Changes to a minibinder against a beta-1,3-glucan-binding protein

The target was the CBM39 domain of the beta-1,3-glucan-binding protein from Hyphantria cunea.

Target sequence: YQVPQVTVQALKPRGFKASIPDSPSVSLFVFQGNINRAISKSDIGTISGEILKAKDGRWTFEDPNVELKVGDVVNYYVVVVSNRGGYIKDNLSFTVSALED

Starting binder, 68 residues in three helices: NEALAKFLNLMASGSASNREMIEVLESGLDDMAEKKGLTPETVSEDDTEVDARAYRLLRRIAEAIQSQ

A model of the two together, with the target as the first chain:
């Protein structure tokens, strides 16, 4: 198993989503991120959550209250637990180029 | 949070078995109970404290690994 490409979106008027495709073996998706600050594996991010169930074929973390603007950078890592073990993808970043609906 | 860093660095190594990961997770959860008073009884899903959130995260990972 490999952690798939993470889809990340900054929303208008506010909000943030990060998601991955569902897979039969996945049982937990974790997002940990900071805005315009580094994040390390010792950190809980200011935008963070644990997703216990897939919905509509995706594991989606959403924070509807996060305000982002064009030029903001979200530095993050994700963890996926599968029936084969735990997997991390770290040192990820997302630069907000536009806000989406 | 030391327990989170230790566990996630173990996971990032790519070489740990589920048994090794559970041992480190359980050790970290026990340390937080001893040093910080974080237990299933004292930590709620609504806690915003960084250490409480780290406890919840590590517990959820442990439960997900063990439910297989």

The target site comprised strands bearing L28, V30, E50, Y77, V79, V81 and G86 to I88, together with loops at K41 to I44 and N83 to G85. All structures and outcomes below are model predictions, untested by experiment. Each trial modified the baseline, meaning the best design so far.

Trial 1 combined N9D and R53K. Binder N9 lay against target K41, while R53 touched target I44 and hydrogen-bonded to S48. The pair was predicted to be neutral, and the baseline stayed. D9 formed a salt bridge with K41, and K53 kept I44 but lost S48.

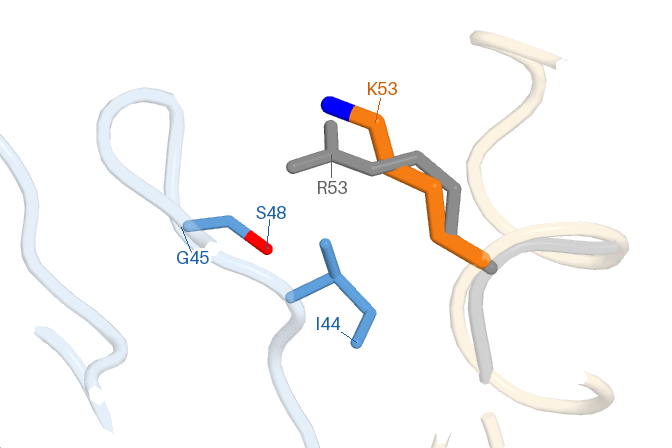
R53K near target I44, G45 and S48, with the old side chain gray, the new one orange and target residues blue. Throughout, dashed lines are the polar contacts of just the one model drawn; the description keeps to bonds found in a majority of the models.

Trial 2 paired N9D, beside target K41, with M11I, where methionine touched target V79, G86, Y87 and I88. Predicted affinity was about the same, so neither was kept. D9 again paired with K41, and the shorter I11 gave up V79.

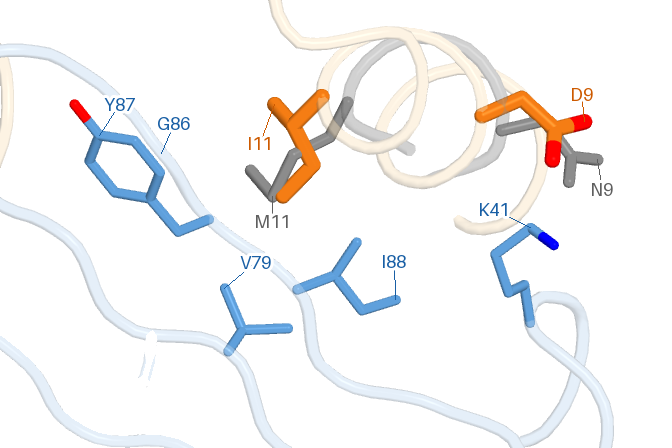
M11I and N9D with target K41, V79 and G86 to I88.

Trial 3 made A64E and Q68L. Binder A64 rested on target L28 and V81; Q68 touched target N83 and hydrogen-bonded to the S82 backbone. The changes were predicted to be neutral and were set aside. E64 gained a hydrogen bond to target S27, perhaps offsetting the one lost with L68.

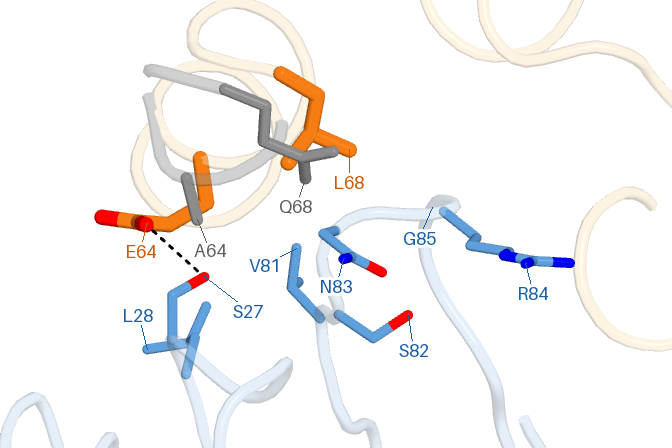
A64E and Q68L with target S27, L28 and V81 to G85.

Trial 4 tried A64Y with Q68L, replacing the same residues beside target L28 and V81 to N83. It came out behind in the prediction. Y64 bonded to the target S27 backbone but lost V81, and L68 made little contact. Since Q68L was shared with trial 3, tyrosine's bulk was the likely problem.

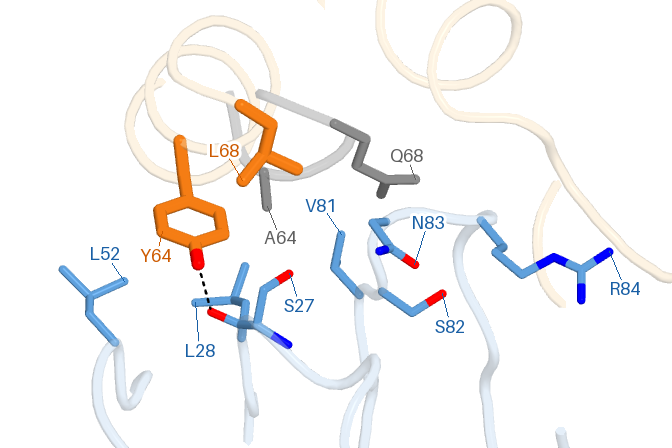
A64Y and Q68L with target S27, L28, L52 and V81 to R84.

Trial 5 made R53K alone, replacing the helix 3 arginine that reached target I44 and S48. It was predicted to improve binding slightly and became the baseline. K53 retained only I44, so the contacts did not explain the gain. Comparison with trial 1 suggested that N9D added nothing useful.

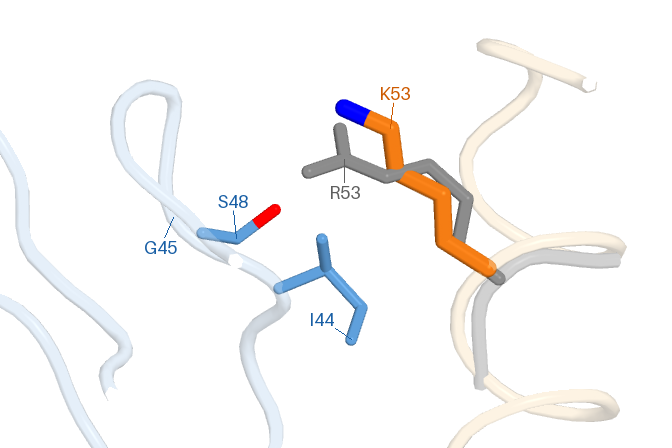
R53K with target I44, G45 and S48.

Trial 6 combined N1S and A64W. Binder N1 shared a backbone hydrogen bond with target S42, and A64 sat on target L28 and V81. Predicted affinity was far lower. S1 only grazed S42, while W64 lay against target S27 and L52 instead. As with tyrosine, a large ring probably fitted poorly, though this trial did not separate the changes.

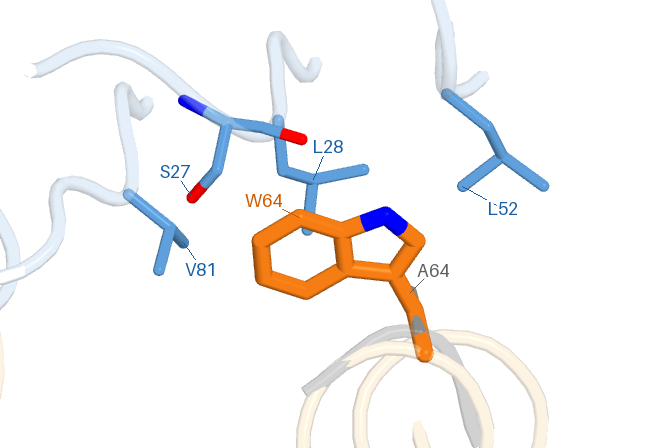
A64W, with the old binder overlaid on the new pose, near target S27, L28, L52 and V81.

Trial 7 made A12F and V50E, at positions touching target K41 and I44 respectively. It came out level in the prediction and was not kept. F12 made scant contact. Binder E50 hydrogen-bonded to the I44 backbone but approached target D43, whose like charge may have cancelled any benefit.

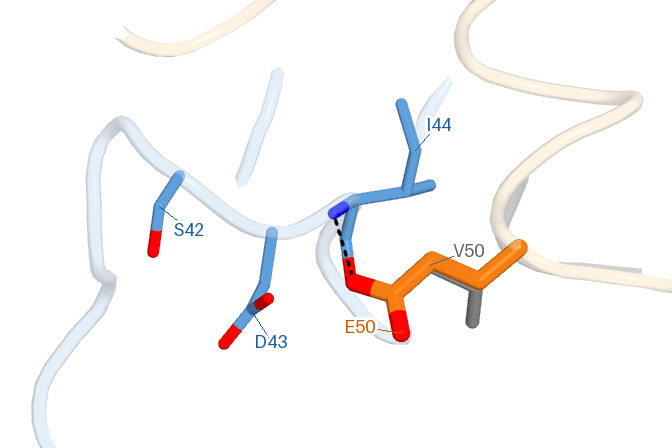
V50E with target S42, D43 and I44.

Trial 8 made L8D in helix 1, where leucine lay against target K41 and Y77. This was predicted to be slightly deleterious. D8 formed a salt bridge with K41 but left Y77, suggesting that an ion pair could not quite replace nonpolar packing.

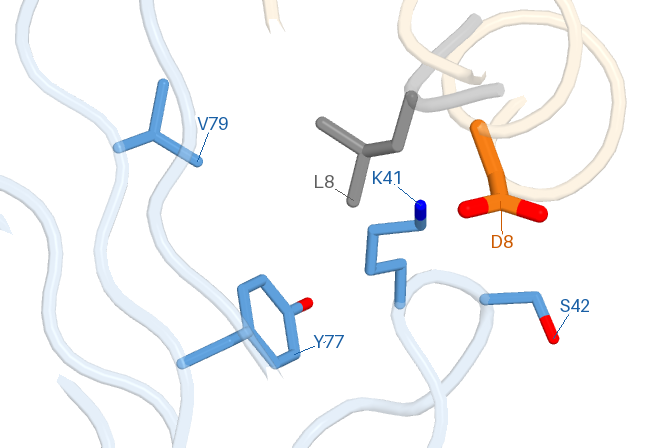
L8D with target K41, S42, Y77 and V79.

Trial 9 combined L8F and N9D. Binder L8 touched target K41 and Y77, while N9 now only brushed K41. The pair was expected to reduce affinity. F8 added target V79 and D9 had no lasting contact. The binder lost its N1 hydrogen bond, so the ring may have displaced helix 1.

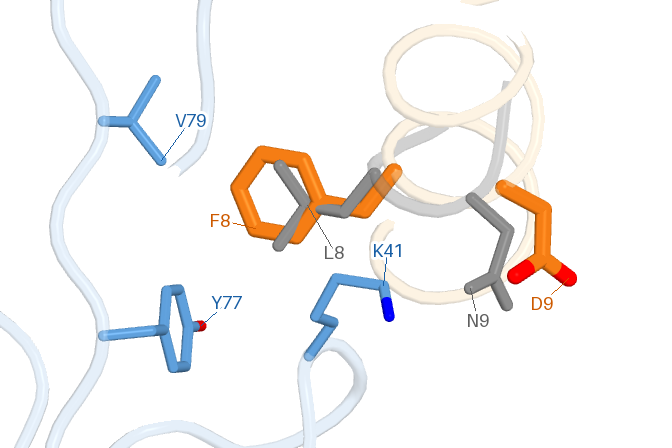
L8F and N9D with target K41, Y77 and V79.

Trial 10 made M11I and V50Q. Binder M11 covered target V79, G86 and Y87, and V50 touched target I44. Predicted affinity was higher, and both changes entered the baseline. I11 exchanged V79 for target I88. Q50 stayed against I44 and hydrogen-bonded to its backbone, plausibly helping because it brought no negative charge near target D43. Neither change was tested alone.

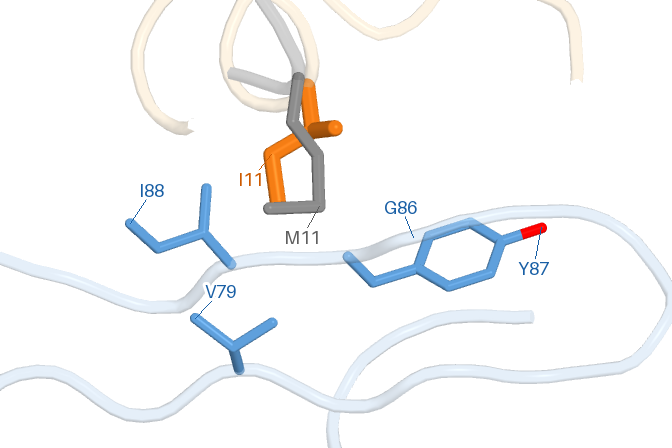
M11I with target V79, G86, Y87 and I88.

Trial 11 made S17T and N18I around the start of helix 2. Binder S17 had no stable contact, and N18 skimmed target N83 to G85. The pair came out ahead in the prediction and was carried forward. T17 stayed off the target, while I18 settled against R84, possibly using that arginine's nonpolar stem. Credit could not be divided between them.

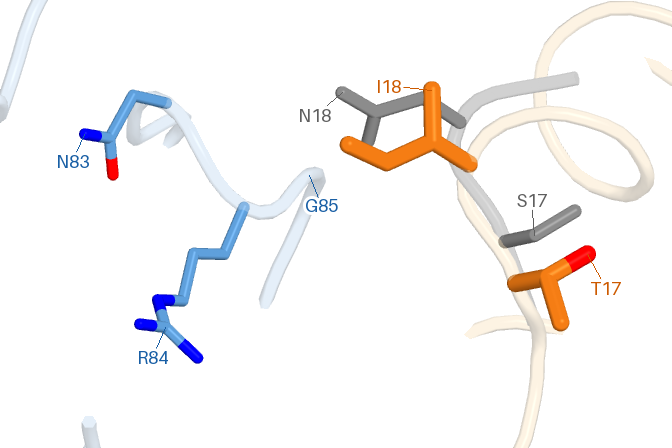
S17T and N18I with target N83, R84 and G85.

Trial 12 made A33G in helix 2 and S44P in a binder loop, neither in steady contact with the target. It was predicted to impair binding. The new residues also stayed clear, so contacts offered no explanation. Glycine may have loosened the helix, or proline strained the loop.

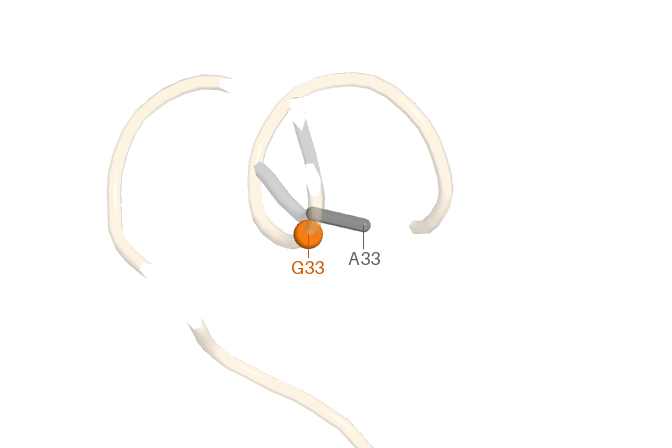
A33G, with no target residue near enough to draw.

Trial 13 made N1S alone, at the residue whose backbone bonded to target S42. It was predicted to be neutral and was not adopted. S1 preserved that bond, which needs no particular side chain. This pointed to A64W as the main liability in trial 6, although the baseline had since changed.

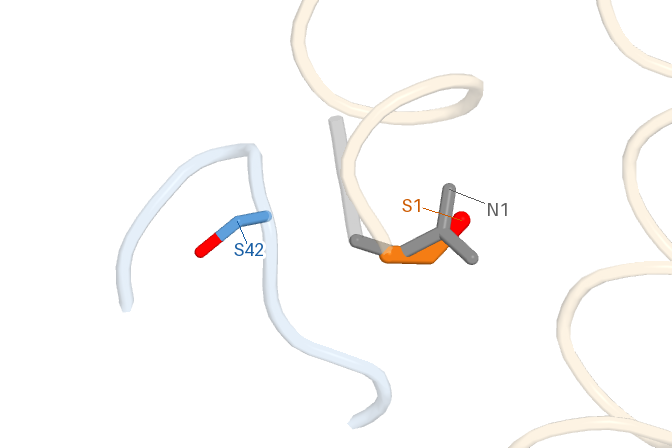
N1S with target S42.

Trial 14 made Q50W, replacing the glutamine that touched target I44 and bonded to its backbone. Predicted affinity was lower. W50 lay against target I44 and T46 without the hydrogen bond, suggesting that the bond mattered more than added surface.

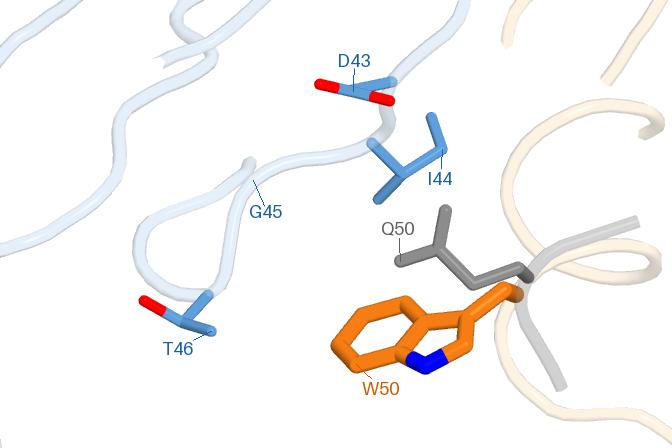
Q50W with target D43 to T46.

Trial 15 made A12W, where alanine scarcely reached target K41 and I88. It came out even in the prediction, leaving the baseline unchanged. W12 packed against both and hydrogen-bonded to target D90; why this brought no gain was unclear.

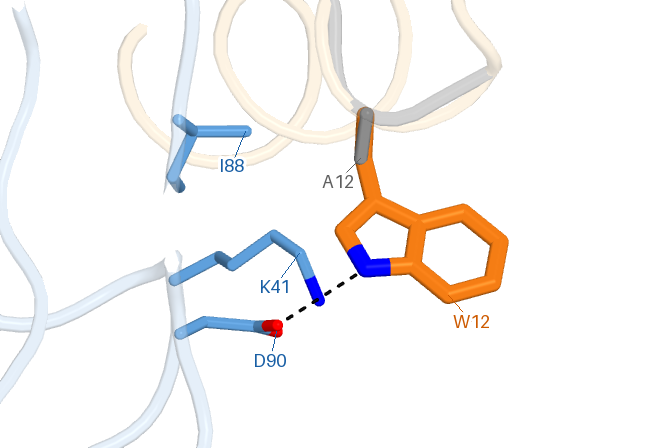
A12W with target K41, I88 and D90.

Trial 16 combined A5L and M21Q. Binder A5 touched target S42 and shared a backbone hydrogen bond with K41; M21 rested on target G85. Predicted affinity was essentially unchanged, and neither was kept. L5 touched K41 and S42 but lost the bond, while Q21 bonded to the target G86 backbone, perhaps an even trade.

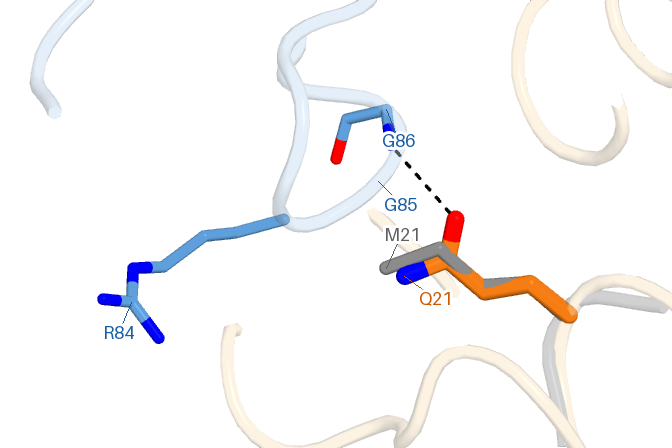
M21Q with target R84, G85 and G86.

Trial 17 made L8F and I65L. Binder L8 touched target K41, Y77 and I88, and I65 touched target G85. The pair was expected to reduce affinity slightly. F8 added target V79 and L65 added V81, but binder A5 and Q50 lost their hydrogen bonds. As in trial 9, phenylalanine may have disturbed the fit, though it was never tested alone.

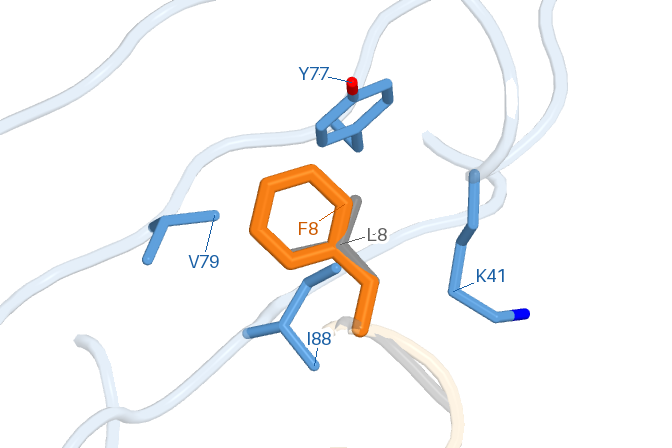
L8F with target K41, Y77, V79 and I88.

The best design was the one from trial 11, carrying M11I, S17T, N18I, V50Q and R53K. It came out far ahead of the start in the prediction, with a confidently modelled interface.

Final sequence: NEALAKFLNLIASGSATIREMIEVLESGLDDMAEKKGLTPETVSEDDTEQDAKAYRLLRRIAEAIQSQ

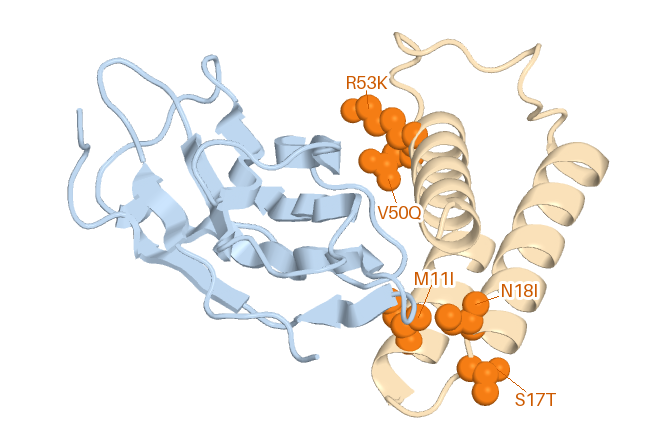
The final complex, with the target pale blue, the binder pale orange and side chains that differ from the start as orange spheres.

Overall, the predictions favored medium-sized nonpolar side chains at the interface: binder L8 against target K41, Y77 and I88, binder I11 against target G86 to I88, and binder I18 against target R84. Target I44 was surrounded by binder L4, Q50, K53 and A54, with an uncharged hydrogen-bonding side chain apparently suiting position 50 and lysine slightly preferred at 53. Binder L57 on target V30, I61 on target V81 and the R60 salt bridge to target E50 also carried the interface, but were never varied.

At binder position 64, beside target L28 and V81, the predictions tolerated alanine or glutamate and disfavored designs with aromatic rings. They also went against aspartate at 8, tryptophan at 50, both designs with phenylalanine at 8, and the A33G and S44P pair away from the interface. New salt bridges to target K41 and larger side chains at binder position 12 brought no predicted benefit.